# Edits to an antibody Fv against an HTH HARE-type domain

A surface that mixes charged side chains with exposed backbone is chemically demanding, because a binder must replace the water it strips from each polar group. The target here, an HTH HARE-type domain-containing protein from a Deltaproteobacteria bacterium, presents such a site across two helices, an acidic loop, a short strand and a lysine-bearing tail.

Target: MSIVVDILSAAEEPLHISEVIRRAGEQYNVTLDRESVVSAMIKRLKKGSTFVRTAPNTFCLKGKEG

Starting Fv: VH: EVQLVQSGAEVKKPGESLKISCKGSGYTSSYQLFGWVRQMPGKGLEWMGVILIDYNLIRYSPSFQGQVTISADKSISTAYLQWSSLKASDTAMYYCARQLGFGAPGGGGNAFDVWGKGTTVTVSS VL: QSVLTQPPSASGTPGQRVTISCSGSSSNIGSNNVYWYQQLPGTAPKLFIYRNNERPSGVPDRFSGSKSGTSASLAISGLRSEDEADYYCAAKPGNKPIWVFGTGTKVTVL

Folding the sequences together gives this model.
């Protein structure tokens, strides 16, 4: 999850989950499983923590959305 | 309004330790990414590193890795820059800055929208 | 360490157009957005351009930014005495949330 926070903090816009996964592979040499990472993000989102959804499958850090 | 208040000027000797602070106020968001910037006398700006307080995410610019410590106290919205042993070459102005996020008035995204006035550090024998 | 190279100085008379270049590489400017900061003498930097060519509220429209390939440019049209300052470009050198500044350009109004 720290890799996802790092990617979203560096991003110039909210990112679709496909782009998060692509950057994880390219920058961190880590293969993220889409279903696992989305499930983990939604758990935090439902608790009002860490992430917000700005569009379908598109996320940013909580507070960064404006 | 968002403001950054930096600690006062410091006059130190080589070998002494120092911790300077940058306190944020007036923000309405949990997104708190602070950056530290050095400006040596008569020289340009240099990024030292950043801290995202709520997630304890710290990233150093390569030339500053191992040279300084960036930390924070979330409970008082304060970021810190710390040296264990100052050198004369640490004499500089130190600014802190903060991102406001994508929806920020007058800017946004990964820009550093808000700047402190700076802390002058003088290290001389 | 800076990998973004700017001319050390630029000058013009009031009303002229002054441009400042910022030369980088594929890993920084080529892949990431460019920011510009103005630093008036004795003051903290102020954001003037973000995301290559966008202006924050309160920055005059005579300031414009552009990016092509691995280079960026800041243009000041209708130069005024209050524009006399140092100008820095900035960009991420990769995908992590860290930035580098350009070498800086002192603009002088003659």
């Amino acid at each position: 999850m720290s890799i996802v926070v790092d990617i979203l903090s560096a991003a110039e816009e909210p990112l679709h989950i496909s782009e998060v996964i692509r950057r994880a592979g390219e920058q961190y040499n880590v293969t993220l499983d889409r279903e696992s990472v989305v499930s983990a993000m939604i758990k935090r989102l439902k608790k009002g923590s860490t992430f917000v959804r700005t569009a379908p499958n598109t996320f940013c850090l909580k507070g960064k959305e404006g | 309004e968002v403001q950054l208040v930096q600690s006062g000027a410091e006059v130190k000797k080589p070998g002494e330790s120092l911790k300077i602070s940058c306190k944020g106020s007036g923000y309405t968001s949990s997104y708190q990414l602070f950056g530290w910037v050095r400006q040596m006398p008569g020289k340009g700006l240099e990024w030292m590193g950043v801290i995202l307080i709520d997630y304890n995410l710290i990233r150093y610019s390569p030339s500053f890795q191992g040279q300084v410590t960036i930390s924070a106290d979330k409970s008082i919205s304060t970021a810190y820059l710390q040296w264990s042993s100052l050198k004369a070459s640490d004499t500089a102005m130190y600014y802190c800055a903060r991102q406001l996020g994508f929806g920020a008035p007058g800017g946004g995204g990964n820009a550093f929208d808000v700047w402190g006035k700076g802390t002058t550090v003088t290290v001389s024998s | 360490q800076s990998v973004l190279t700017q001319p050390p100085s630029a000058s013009g008379t009031p009303g002229q157009r002054v441009t400042i270049s910022c030369s980088g590489s594929s890993s920084n400017i080529g892949s990431n957005n460019v920011y510009w900061y103005q630093q008036l003498p004795g003051t903290a930097p102020k954001l003037f351009i973000y995301r290559n060519n966008e202006r924050p509220s309160g920055v005059p429209d005579r300031f414009s930014g552009s990016k092509s390939g691995t280079s960026a440019s800041l243009a000041i049209s209708g130069l005024r005495s209050e524009d006399e300052a140092d100008y820095y470009c900035a960009a991420k050198p990769g995908n992590k949330p860290i930035w580098v500044f350009g070498t800086g350009t002192k603009v002088t109004v003659l």

All structures are computed, and each outcome reflects how a structure prediction model scores the interface, with nothing measured. H: and L: mark heavy- and light-chain residues, numbered sequentially along each chain; unprefixed residues belong to the target. Each mutant is compared with the parent sequence, the best design up to that point.

## The tail and the helices

H:S30->N, in CDR-H1, is predicted to be neutral. Serine hydrogen-bonds to the K62 backbone, whereas asparagine only rests against K62, and the H:S29 bond to G63 also disappears. Neither bond seems essential here, and serine stays.

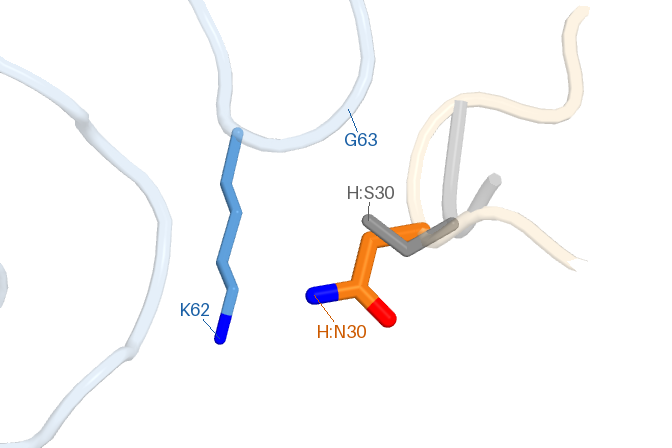
H:S30->N near K62 and G63, with the old side chain gray, the new one orange and target residues blue. These views use one predicted model apiece and draw its polar contacts as dashes; some don't hold up in repeat predictions, and the text doesn't count them.

L:N95->R, in CDR-L3, ranks about level with the parent sequence and is not kept. Arginine preserves the packing on Q27 and adds a salt bridge to E26, but it also approaches R22 and R23. Attraction and repulsion may cancel.

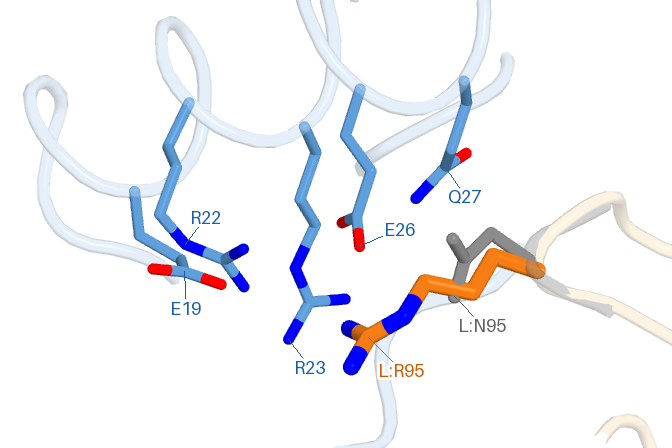
L:N95->R beside R22, R23, E26 and Q27.

Together, H:F102->L and L:P97->N are predicted to strengthen binding greatly. In CDR-H3, leucine retains phenylalanine's contacts with E12, E13, P14 and K64, including the backbone bond to K64. In CDR-L3, asparagine trades proline's packing on D6 for a hydrogen bond to S9, still touching A10. L:Y35 gains packing on E12, while H:S29, H:Y31 and H:Y55 each lose a hydrogen bond. Better fit at the acidic loop or the new polar contact could be responsible, and both edits enter the parent sequence.

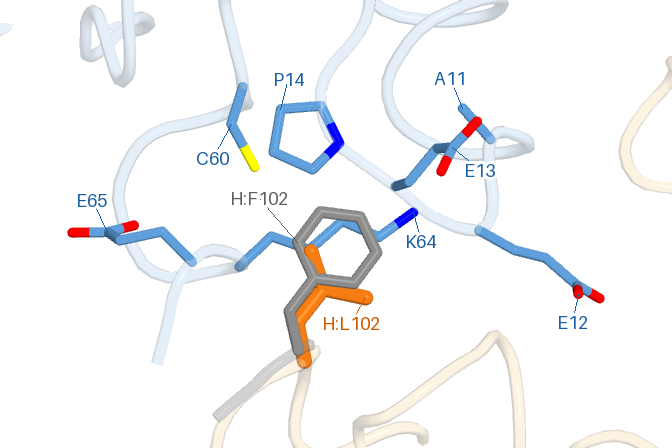
H:F102->L among E12, E13, P14 and K64.

H:S30->E is inferior by the score. Glutamate replaces the bond to the K62 backbone with packing and a salt bridge to that lysine. Asparagine lost the same bond harmlessly, so the cost may lie in desolvating a carboxylate for an exposed ion pair.

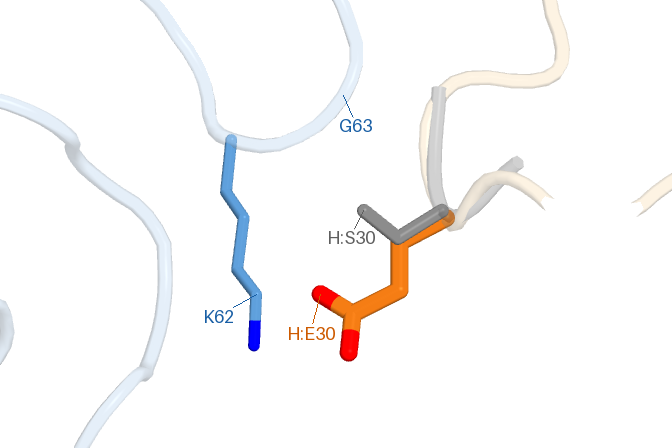
H:S30->E near K62 and G63.

The mutant with H:S29->P and H:G101->L ranks much worse. Serine only grazed G63, and proline makes no lasting contact. Leucine reaches S9 and L61, where glycine merely brushed K64, but H:S30 loses its bond and H:Y31 leaves G63 and K64. Either edit could disturb CDR-H1, proline by restricting its backbone or leucine by crowding it.

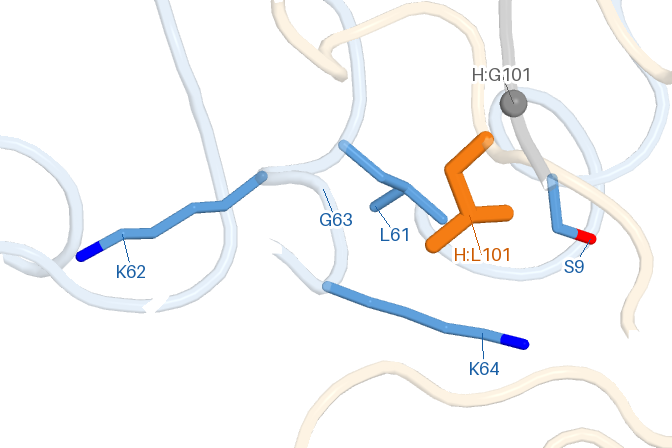
H:G101->L near S9, L61 and K64.

Combining H:G103->D with L:N97->R is predicted to be strongly deleterious. The model cannot place this mutant with confidence, so its contacts are unknown. In the parent sequence, H:G103 skims K64 through G66 and L:N97 bonds to S9. Acid near E65 or bulk against the helix might be at fault.

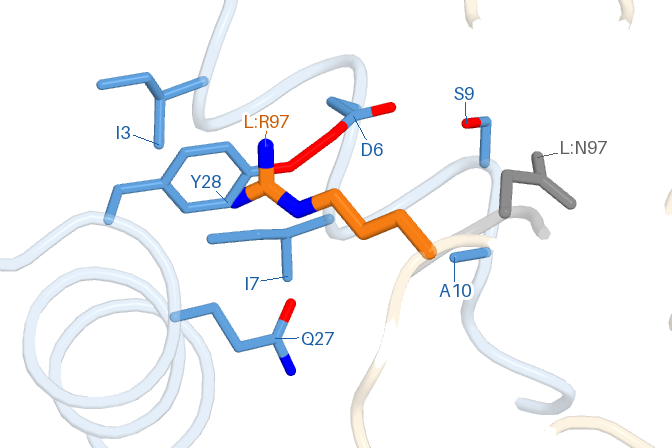
L:N97->R near D6, S9 and A10, with the mutant laid onto the earlier design's pose.

Alone, L:N97->D is predicted to weaken binding sharply, again without a reliable pose. Aspartate nearly matches asparagine in shape, but it cannot donate a side-chain hydrogen bond to S9 and brings negative charge near D6. The position appears to suit a compact, uncharged residue.

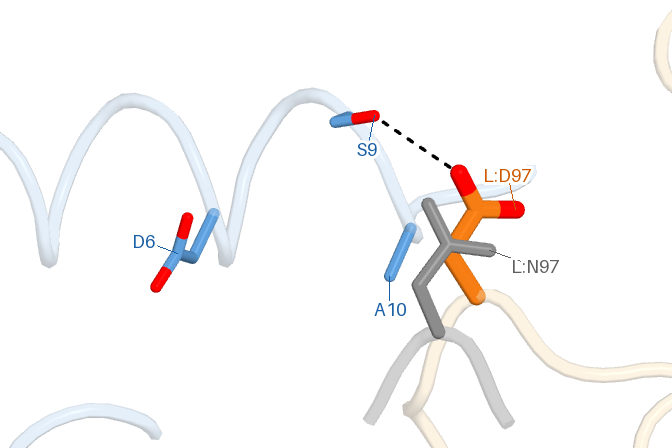
L:N97->D beside D6, S9 and A10.

## CDR-H3 between the acidic loop and the tail

H:G103->R is predicted to be beneficial and joins the parent sequence. Where glycine hardly met the tail, arginine packs on G66, and both it and H:L102 form backbone-to-backbone bonds with that residue. No salt bridge appears, so the gain may come from a less flexible loop pairing with the tail.

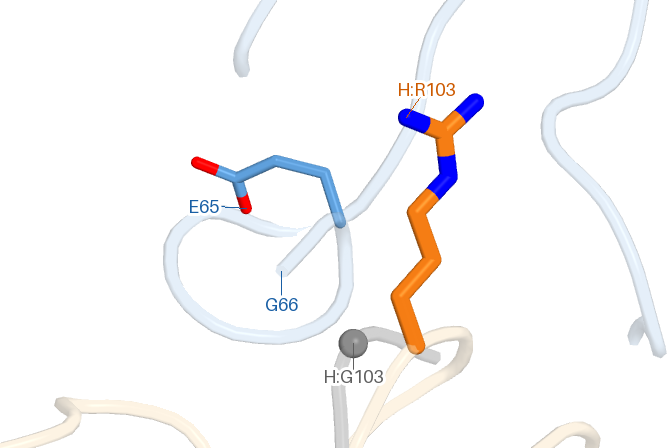
H:G103->R next to E65 and G66.

H:N110->S ranks worse. Asparagine hydrogen-bonds to K64 and to the backbone of A10 and A11, while serine keeps only the packing on E12. The shorter side chain probably cannot bridge these two segments of the target.

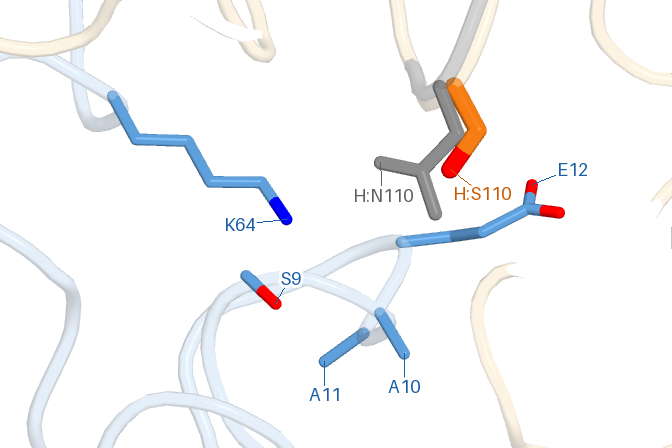
H:N110->S near A10, A11, E12 and K64.

The triple mutant H:L102->F, H:R103->S and L:R51->P is far inferior by the score. Phenylalanine adds contact with C60, but both CDR-H3 positions lose their bonds to G66, which serine scarcely reaches. In CDR-L2, proline gives up arginine's faint contact with E12, and several CDR-L3 contacts shift. A looser tail is one plausible cause, though the edits cannot be separated.

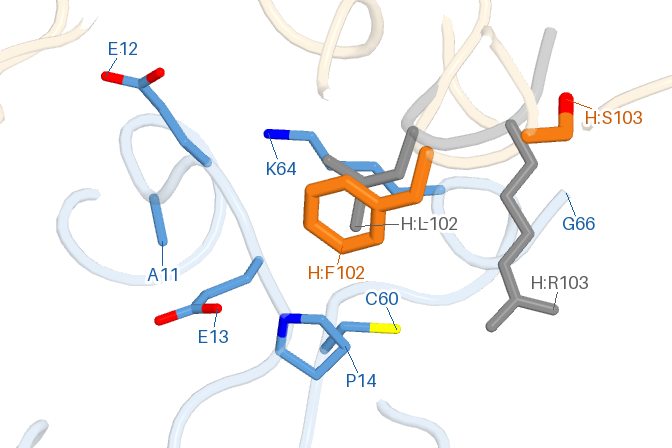
H:L102->F and H:R103->S near E12, P14, C60, K64 and G66.

A large predicted loss of binding accompanies H:Y55->I with H:L102->F. In CDR-H2, isoleucine keeps tyrosine's contact with T50 but exchanges V5 for L61; H:Y31 loses L61 and H:L57 loses D6. Phenylalanine again reaches C60, and both G66 backbone bonds vanish even with H:R103 present. The ring may displace the tail, although isoleucine could also be costly.

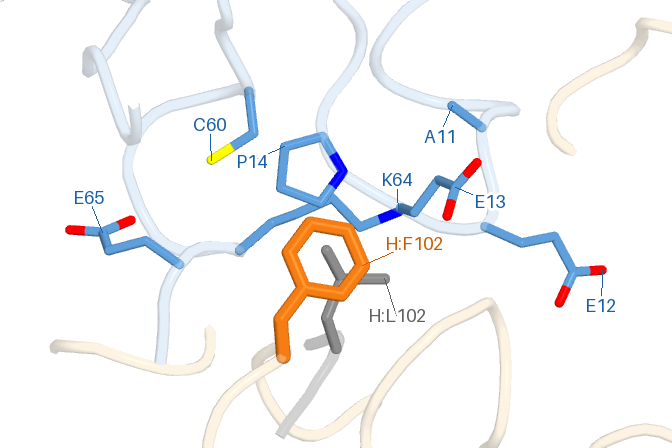
H:L102->F beside E12, P14, C60 and K64.

Pairing H:Y31->L with H:L102->H ranks far worse. Leucine at H:31 retains G63 and K64 but loses L61. Histidine behaves like phenylalanine, touching C60 while the G66 bonds disappear. The H:S30 bond also goes, and H:Q99 gains one to K64. This pattern suggests that rings fit poorly at H:102, though no mutant tests one alone.

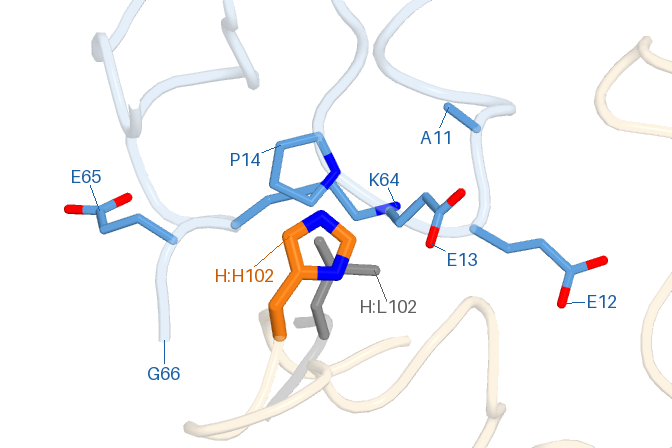
H:L102->H among E12, E13, P14, K64 and G66.

## The surface around L61 and its neighbours

H:Y31->F, H:Y55->F and L:K96->S are jointly superior by the score, and all three are carried forward. The phenylalanines preserve the tyrosines' packing, H:F31 on L61, G63 and K64 and H:F55 on V5 and T50. Neither tyrosine was still hydrogen-bonding to the target, so removing the hydroxyls may reduce the desolvation cost. Serine gives up lysine's packing on Q27 and Y28, and L:N95 moves from Q27 to R23. Each edit's share is unknown.

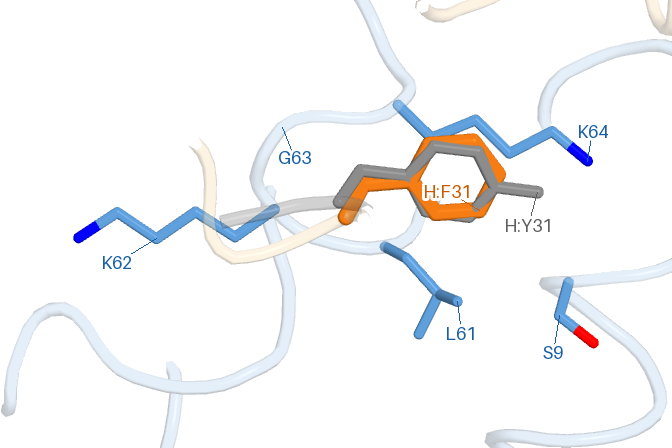
H:Y31->F near L61, G63 and K64.

With H:F31->W and L:K92->Y, the predicted effect is severely deleterious. Tryptophan keeps the existing contacts and extends to S9, while H:S30 and H:R59 lose hydrogen bonds. Tyrosine merely packs on A10, forfeiting lysine's bond to that backbone and its salt bridge with E12. Losing this charge partner is a likely cause, but the larger ring may contribute.

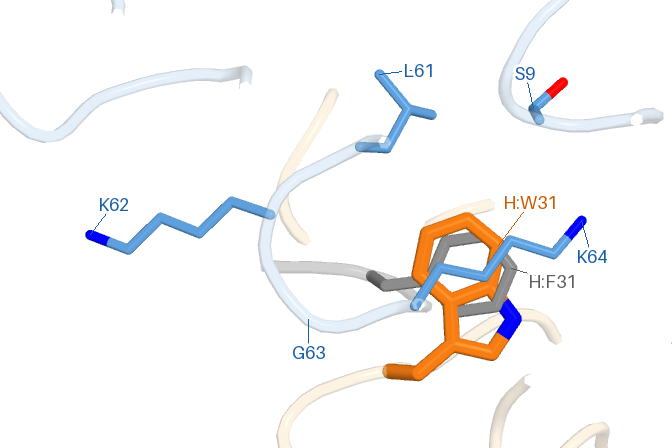
H:F31->W near S9, L61, G63 and K64.

H:S30->T leaves predicted binding essentially unchanged, so the parent sequence stands. Threonine's hydroxyl maintains the bond to the K62 backbone. The H:L102 bond to G66 drops out, which suggests that this one bond is dispensable.

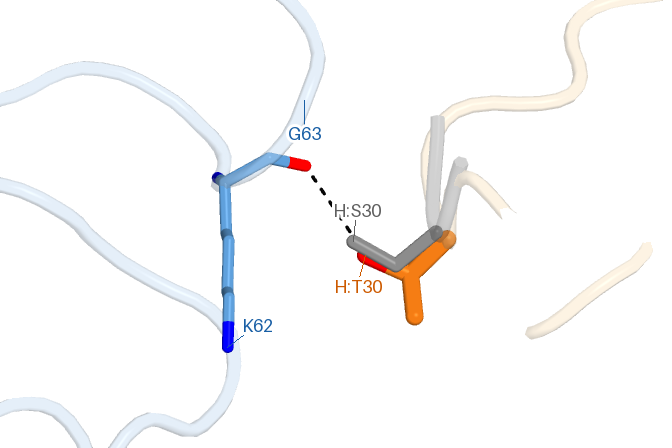
H:S30->T near K62 and G63.

The combination of H:F31->A, H:G101->D and L:N32->K ranks much worse. Alanine keeps L61 and G63 but loses K64. Aspartate packs on K64, which glycine only brushed, without forming a salt bridge. In CDR-L1, lysine replaces a marginal E12 contact and lies near the like-charged R23. H:L102 also loses E13 and P14, so reduced packing and repulsion may both contribute.

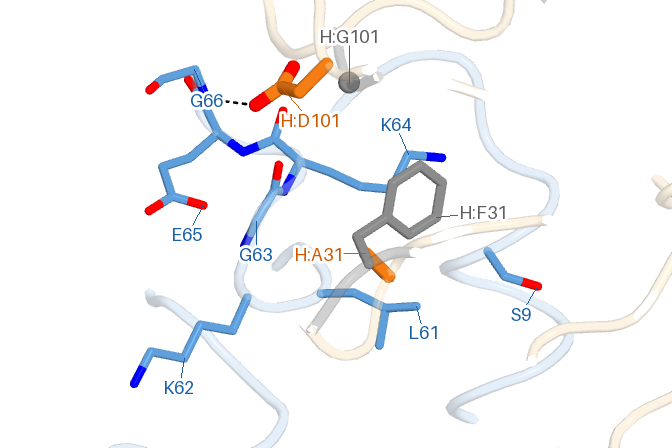
H:F31->A and H:G101->D near L61, G63 and K64.

## What the site favors

The best design carries H:Y31->F, H:Y55->F, H:F102->L, H:G103->R, L:K96->S and L:P97->N. It ranks far better than the starting Fv, and its interface is predicted with confidence.

Final Fv: VH: EVQLVQSGAEVKKPGESLKISCKGSGYTSSFQLFGWVRQMPGKGLEWMGVILIDFNLIRYSPSFQGQVTISADKSISTAYLQWSSLKASDTAMYYCARQLGLRAPGGGGNAFDVWGKGTTVTVSS VL: QSVLTQPPSASGTPGQRVTISCSGSSSNIGSNNVYWYQQLPGTAPKLFIYRNNERPSGVPDRFSGSKSGTSASLAISGLRSEDEADYYCAAKPGNSNIWVFGTGTKVTVL

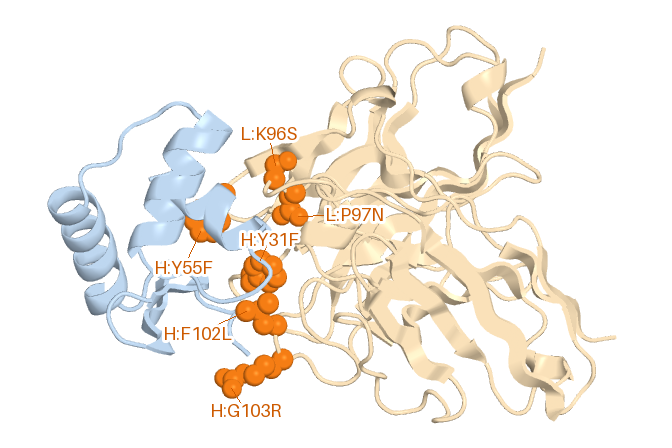
The final complex, with the target pale blue, the binder pale orange and side chains that differ from the start as orange spheres.

The predictions favor polar partners along the first helix and acidic loop: a neutral amide at L:97 for the S9 backbone, asparagine at H:110 to link A10 and A11 with K64, and lysine at L:92 for A10 and E12. L:N33 and L:Y35 also bond to E12, and H:R59 pairs with D6, though none of these three is varied.

Along the tail, the predictions favor arginine at H:103 for backbone pairing with G66, and leucine at H:102 between P14 and K64. They also favor phenylalanine at H:31 over L61 and at H:55 over V5 and T50. The support for these three nonpolar choices, and for L:K92, comes only from combined edits. H:30 tolerates small neutral polar residues, and arginine brings no advantage at L:95.

The clearest things to avoid are acid at L:97 or H:30 and serine at H:110. Rings at H:102 and replacements for H:G101 are also suspect, on evidence from combined edits. At this site, an added salt bridge or extra contact does not by itself improve predicted binding.